Student: The target is Cys-tRNA(Pro)/Cys-tRNA(Cys) deacylase: MKKTNAMRILDSKKIAYDEIEYDTSKGISGVDVAISTGENPANVYKTLVTYSKDKEYFVFVVPVGCELDLKKAANVAKTKKIDMLPQKELLNLTGYVHGGCSPIGMKKLFKTFIDISAKGKEYIFVSGGKVGLQVKINPDDILKVTNVKYEDIVK

The starting minibinder is: MLTPEEIAELEAKFAELAKRKGYVFSTPRILKQYLRAMIRHNEGLEAYPLTEEQKEDDRYDWV

Modelled complex:
Amino acid sequence: MKKTNAMRILDSKKIAYDEIEYDTSKGISGVDVAISTGENPANVYKTLVTYSKDKEYFVFVVPVGCELDLKKAANVAKTKKIDMLPQKELLNLTGYVHGGCSPIGMKKLFKTFIDISAKGKEYIFVSGGKVGLQVKINPDDILKVTNVKYEDIVK
Amino acid sequence: MLTPEEIAELEAKFAELAKRKGYVFSTPRILKQYLRAMIRHNEGLEAYPLTEEQKEDDRYDWV
Repeated sequence: MKKTNAMRILDSKKIAYDEIEYDTSKGISGVDVAISTGENPANVYKTLVTYSKDKEYFVFVVPVGCELDLKKAANVAKTKKIDMLPQKELLNLTGYVHGGCSPIGMKKLFKTFIDISAKGKEYIFVSGGKVGLQVKINPDDILKVTNVKYEDIVK
Repeated sequence: MLTPEEIAELEAKFAELAKRKGYVFSTPRILKQYLRAMIRHNEGLEAYPLTEEQKEDDRYDWV
């Protein structure tokens, strides 16, 4: 498999991860990914990109079985209100396509928040930066490669 | 294609199973979405096709 930007960054920092390829023929939503990989949905995380009215961008990493709480998210981002980024803007902003958005290796370092549920887990699954690719990684290692904090951000 | 009554019964049974397995879904919407995805994976897309509203709602659920 050709290395994604996420994988290149992890390799350059000598961070351990496993590559998990999954079938995409039946859907590429977060819940589809958990089913296709056979992983417990509590351990599979989706990457959500948001923006404020001042065009600040914030990244939230939450379990696929959870909804982002936009009020909690705005509070931890220290802004009055945030909204979900329109899907058509994702590639230009992050360098990743819909269904393949990794919290690692975006075109810019955005403030990133991982839901507190990940803290203390040995591994979680996040996008590897391409549709059909997950990486199995210690969530603390994501803290080493991006501007990220653990926060309570789900409904 | 499942009937609305069959879907409702499956949703109730899945909610009980999820509780026993310790799965946590933050809202009923996500629990229903997970069940619908499981049905699609087992019976194919034609058994439970997505509406346009459901396709638009995916903005919050992509990895």

Tutor: Every structure and effect here comes from a model's prediction of the interface, not from measurement.

Student: What does the binder change Ile30Ala do?

Tutor: Predicted binding is about the same, so the starting sequence remains the working design. Ile30, in helix 2, rests against target Gly65 and Glu67, which alanine only grazes. That packing apparently adds little here.

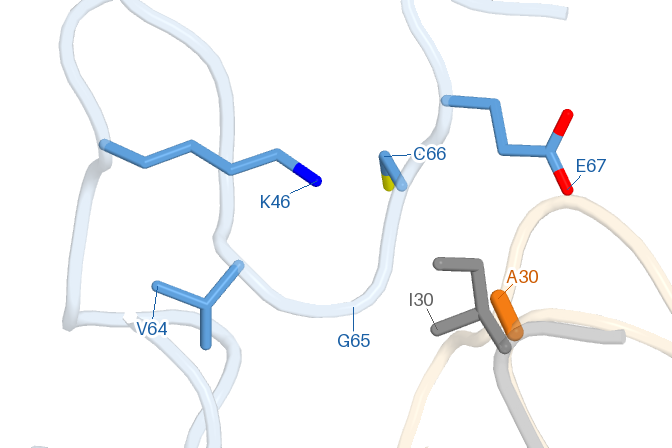
Ile30Ala near target Gly65 and Glu67, with the old side chain gray, the new one orange and target residues blue. Throughout, dashed lines are the polar contacts of just the one model drawn; the description keeps to bonds found in a majority of the models.

Student: And Arg29Leu + His41Arg?

Tutor: Computed binding goes down. Arg29 forms a salt bridge with target Glu67, while His41 hydrogen-bonds to target Lys26 and Asp32. Either loss could matter, but the variant has no reliable pose to inspect.

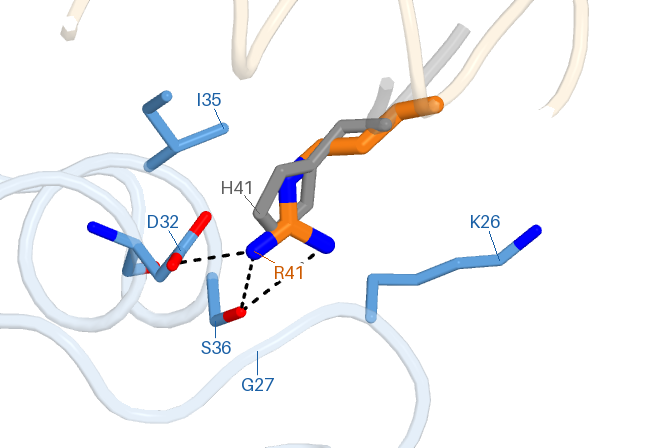
His41Arg near target Lys26, Asp32 and Ile35.

Student: What about Ala12Lys + Ser26Asn?

Tutor: Expected affinity holds steady, and neither is kept. Position 12, in helix 1, has no lasting target contact. In the loop, Asn26 preserves serine's hydrogen bonds to the backbone of target Gly65 and Glu67 and adds one to Lys155, without evident benefit.

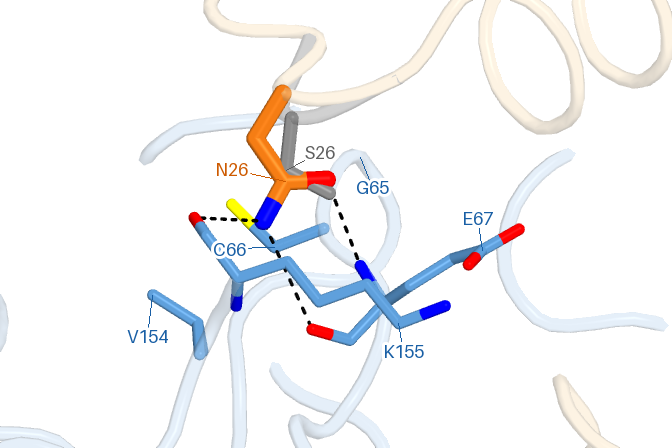
Ser26Asn near target Gly65, Glu67 and Lys155.

Student: How does Phe25Pro + Gln33His + Tyr34Phe fare?

Tutor: It is predicted to bind far worse. Phe25 normally touches target Gly65, Gln33 meets target Val31, and Tyr34 covers target Val31, Ile35 and Pro41. Proline might distort the loop, but without a dependable pose the cause stays open.

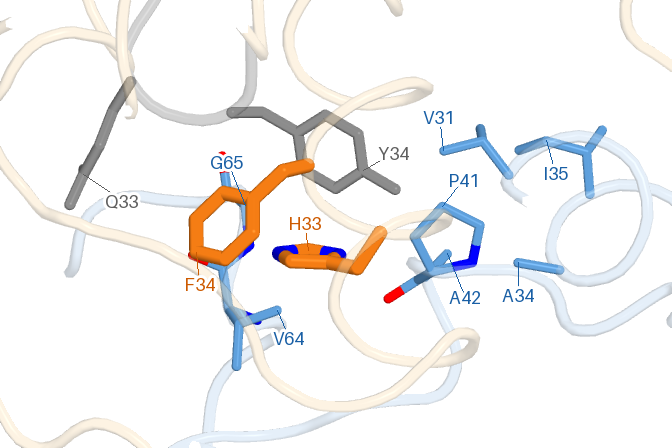
Gln33His + Tyr34Phe near target Val31, Ile35 and Pro41.

Student: What happens with Phe25Tyr + His41Gln?

Tutor: Predicted binding is much weaker, and the binder's placement is uncertain. The added hydroxyl may be unwelcome near target Gly65, or glutamine may miss histidine's fit against target Asp32 and Ile35.

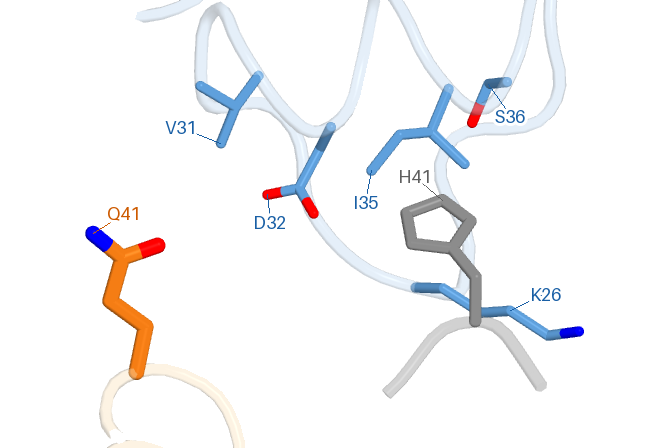
His41Gln laid onto the earlier pose, near target Lys26, Asp32 and Ile35.

Student: And Ser26His + Tyr34Trp?

Tutor: This pair is expected to reduce affinity greatly. Ser26 lies against target Cys66, and Tyr34 against target Val31 and Ile35. Larger rings could crowd either site, though no trustworthy pose confirms that.

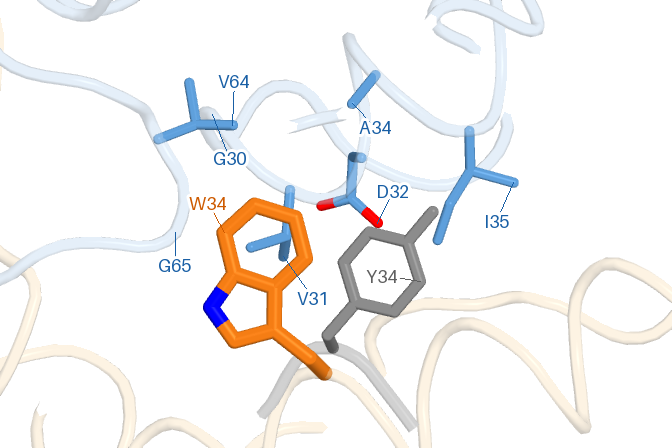
Tyr34Trp laid onto the earlier pose, near target Val31 and Ile35.

Student: What does Phe25Leu + Gln33Arg give?

Tutor: Computed binding drops sharply, with no settled pose. The flat ring against target Gly65 is gone, and a charge replaces the neutral amide beside hydrophobic target Val31. Either could be responsible.

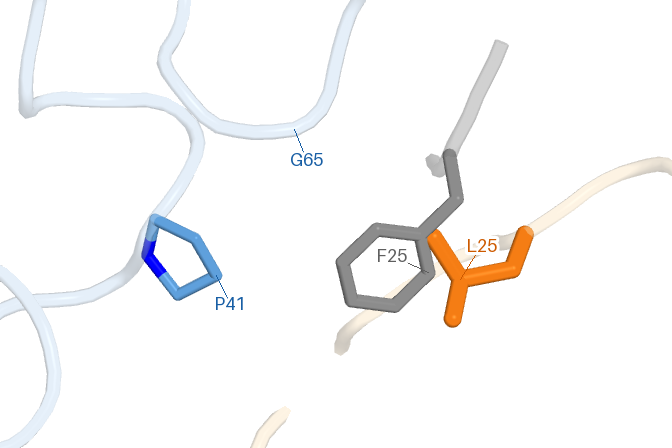
Phe25Leu laid onto the earlier pose, near target Pro41 and Gly65.

Student: How about Ile30Met + Gln33Ser?

Tutor: It is predicted to bind better and becomes the working design. Met30 keeps isoleucine's contacts with target Gly65 and Glu67 and also reaches Cys66, while Ser33 largely withdraws from target Val31. Binder Lys21 gains a backbone hydrogen bond to target Asn40. Flexible methionine may follow the target loop more closely, but the two changes share the credit.

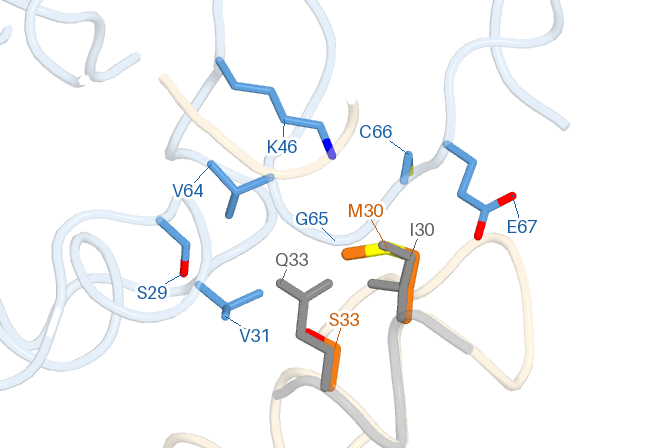
Ile30Met + Gln33Ser near target Val31, Gly65, Cys66 and Glu67.

Student: What follows from Lys13Glu + Met30Ala?

Tutor: Predicted binding is far weaker, with no reliable pose. Alanine lacks methionine's reach toward target Cys66, yet it is tolerated in the first round. The Ser33 background may matter, or the charge reversal at position 13, although Lys13 has no steady target contact.

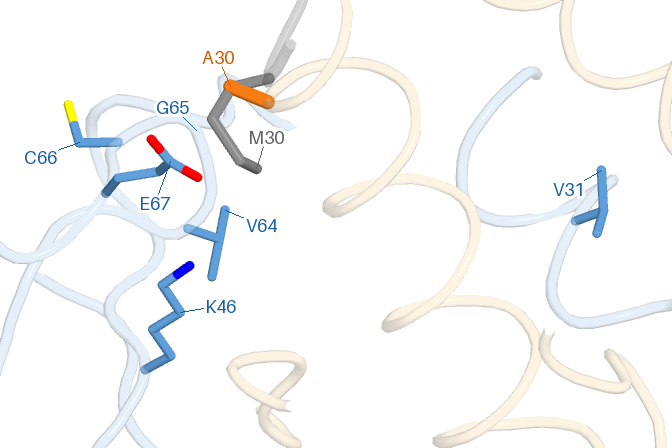
Met30Ala near target Gly65, Cys66 and Glu67.

Student: And Asp61Asn alone?

Tutor: Computed binding hardly moves, so Asp61 stays. This tail residue loses a salt bridge to target Lys46 and a backbone hydrogen bond to target Gly30, suggesting that both are dispensable here.

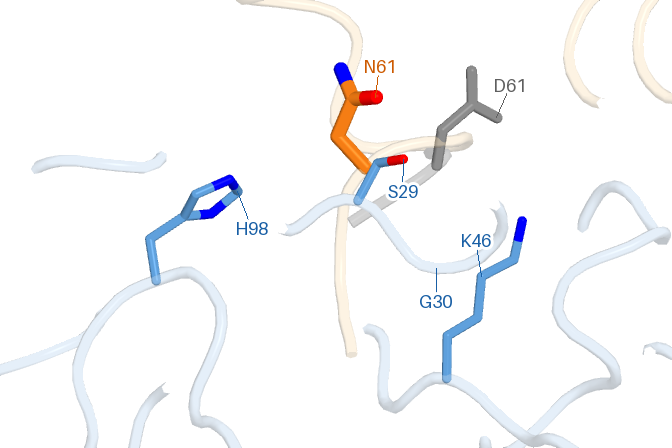
Asp61Asn near target Gly30 and Lys46.

Student: What about Ser26Asn by itself?

Tutor: Predicted binding is essentially unchanged, and serine stays. Asparagine again retains the loop's hydrogen bonds and adds one to the backbone of target Lys155, perhaps merely replacing a bond to water.

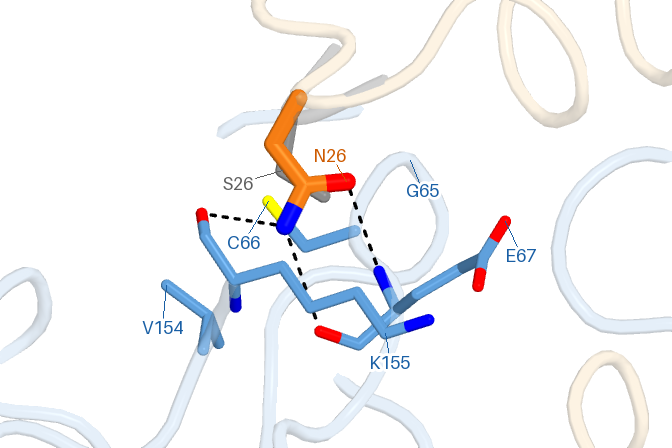
Ser26Asn beside target Gly65, Cys66, Glu67 and Lys155.

Student: How does Arg29Met + Tyr60Thr do?

Tutor: It is expected to reduce affinity. Neutral methionine gives up the salt bridge to target Glu67. In helix 3, Tyr60 lies against target Leu70 and Met84, with a backbone hydrogen bond to target Lys46, whereas threonine only brushes target Leu48 and Met84. Both losses may contribute.

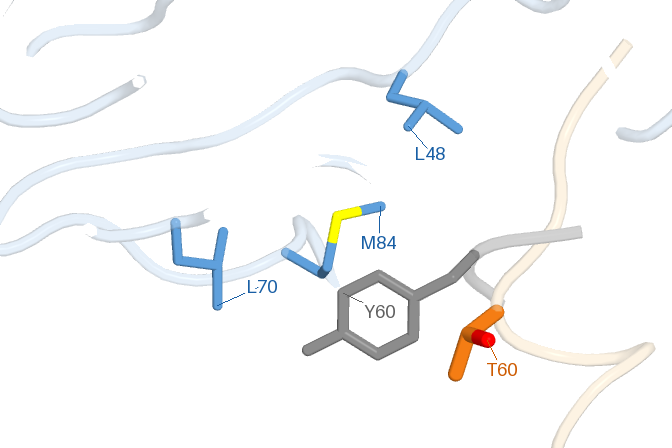
Tyr60Thr near target Leu48, Leu70 and Met84.

Student: What comes of Leu17Glu + Asp61Asn + Trp62Pro?

Tutor: Predicted binding is far stronger, and all three enter the working design. The contacts don't explain it. Position 17 has no steady target contact, and Asn61 loses the salt bridge to target Lys46. Where tryptophan leans on target Ser29 and His98, proline just skims target Gly30, Lys46 and His98. Proline might stiffen the tail usefully, but no round isolates it.

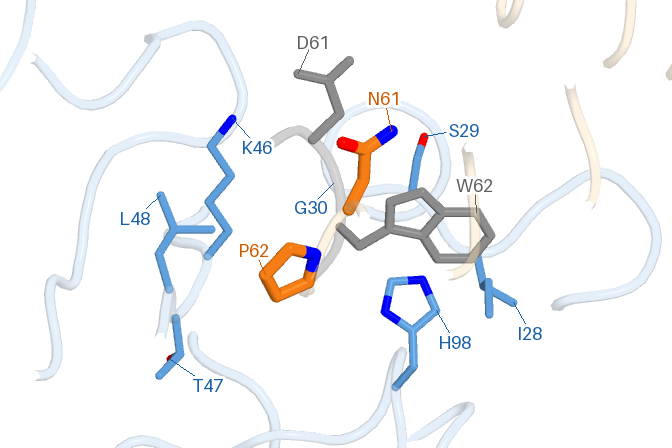
Asp61Asn + Trp62Pro near target Ser29, Gly30, Lys46 and His98.

Student: And Met30His + Tyr60Trp?

Tutor: Computed binding falls steeply. The binder shifts, with His30 meeting target Ala42, Pro63 and Val64, and Trp60 reaching target Lys46 and Glu67, whereas Tyr60 currently has no steady contact. Binder Phe25 and Ser26 lose their hold on target Gly65, which may outweigh the new contacts.

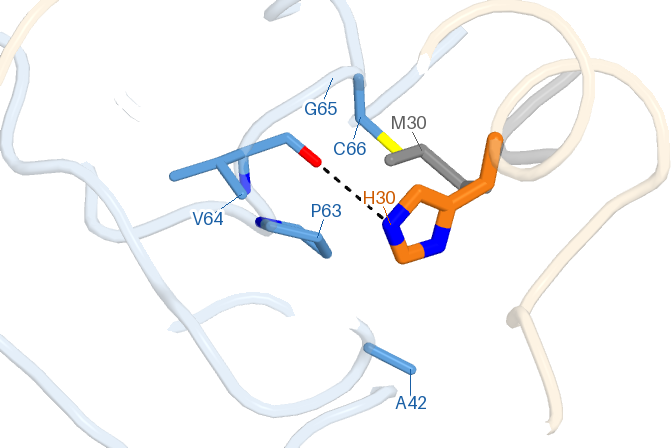
Met30His near target Ala42, Pro63 and Val64, with the old binder laid onto the new pose.

Student: What does Leu45Val + Arg59Tyr do?

Tutor: The pair is expected to enhance affinity and is carried forward. Loop residue Val45 settles against target Lys26, which leucine only grazes. Unlike arginine, Tyr59 engages target Gln87 and His98, hydrogen-bonding to the Gln87 backbone. A ring tipped with a hydroxyl seems suited to that polar patch, though either change may help.

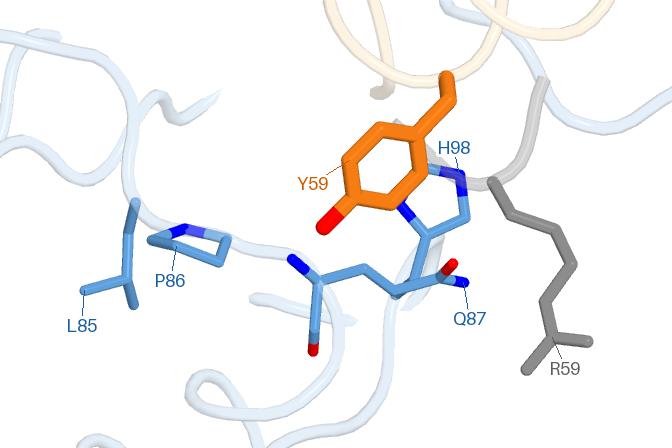
Arg59Tyr near target Gln87 and His98.

Student: How about Phe25Ser + Ser26Tyr?

Tutor: It is predicted to bind much worse. Ser25 loses the ring's packing against target Pro41 and Gly65, and Tyr26 loses the hydrogen bonds to the backbone of target Gly65 and Glu67. The binder loop apparently no longer sits snugly.

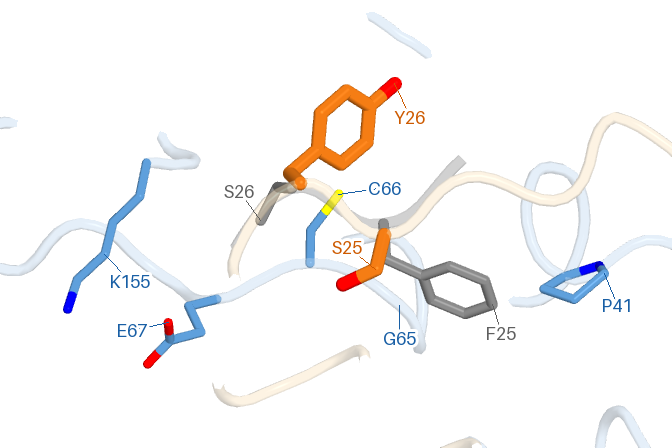
Phe25Ser + Ser26Tyr near target Pro41, Gly65 and Glu67.

Student: And Tyr34Arg?

Tutor: Computed binding goes down a long way. Arginine gains a salt bridge with target Asp32 and still touches Ile35, but leaves target Val31. Covering this hydrophobic patch appears to matter more than pairing charges.

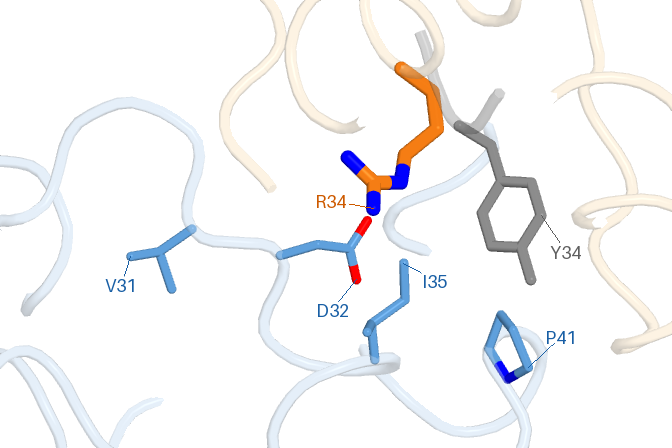
Tyr34Arg near target Val31, Asp32 and Ile35.

Student: What happens with Glu43Met?

Tutor: Predicted binding is stronger, so Met43 joins the working design. Neither side chain at this helix 2 position touches the target steadily, so the contacts offer no explanation.

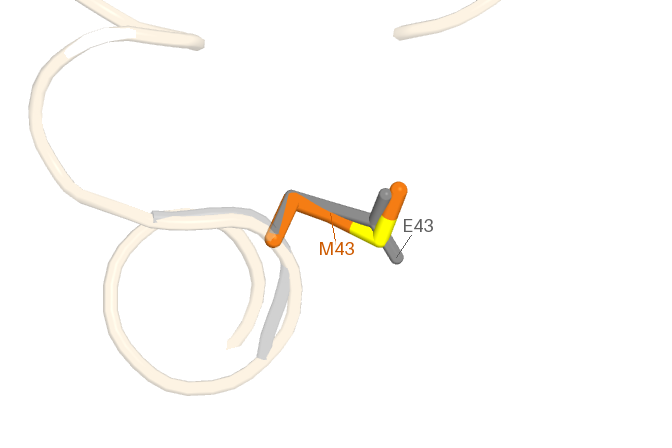
Glu43Met, with no target residue close enough to draw.

Student: What about Arg29Ala + Tyr60Leu + Val63Lys?

Tutor: It is predicted to bind worse. Ala29 loses the salt bridge to target Glu67, and Leu60 scarcely reaches target Met84. Lys63 gives up valine's packing against target Val33 and its backbone hydrogen bond to target Thr47. Any of these could account for the decline.

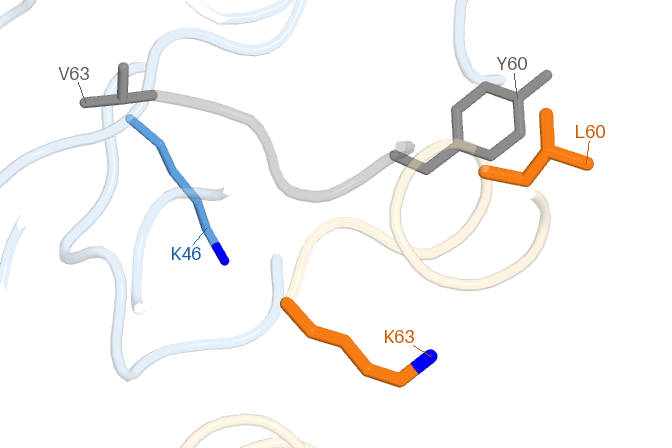
Tyr60Leu + Val63Lys near target Lys46, with the old binder laid onto the new pose.

Student: Which design is best overall?

Tutor: The working design carrying Leu17Glu + Ile30Met + Gln33Ser + Glu43Met + Leu45Val + Arg59Tyr + Asp61Asn + Trp62Pro. It is predicted to bind far better than the start, with a confidently modelled interface. Its sequence is: MLTPEEIAELEAKFAEEAKRKGYVFSTPRMLKSYLRAMIRHNMGVEAYPLTEEQKEDDYYNPV

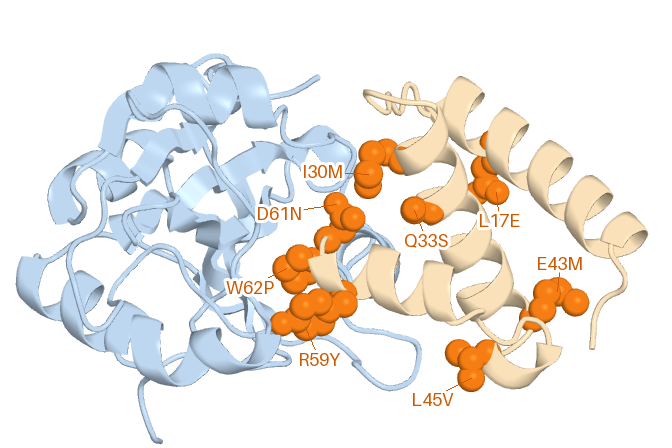
The final complex, with the target pale blue, the binder pale orange and side chains that differ from the start as orange spheres.

Student: So what does this target want from a binder?

Tutor: The predictions favor a close fit along target Gly65 to Glu67: phenylalanine at binder position 25, a small polar serine or asparagine at 26, a positive arginine at 29, and flexible methionine at 30, paired with serine at 33. On the target helix, they favor binder Tyr34 covering Val31 and Ile35, and binder His41 hydrogen-bonding to Asp32.

Further along, they favor Val45 against target Lys26, Tyr59 against target Gln87 and His98, and Tyr60 against target Met84. In the final model, the binder's Asn61, Pro62 and Val63 tail makes backbone hydrogen bonds with target Gly30 and Thr47, and position 61 needs no charge. Met43 is favored without any steady contact.

They disfavor arginine at 34, despite its salt bridge. They also argue against bulky rings at 26 and against replacing Phe25, Arg29, Met30, His41, Tyr60 or Val63, although that evidence comes only from combined changes.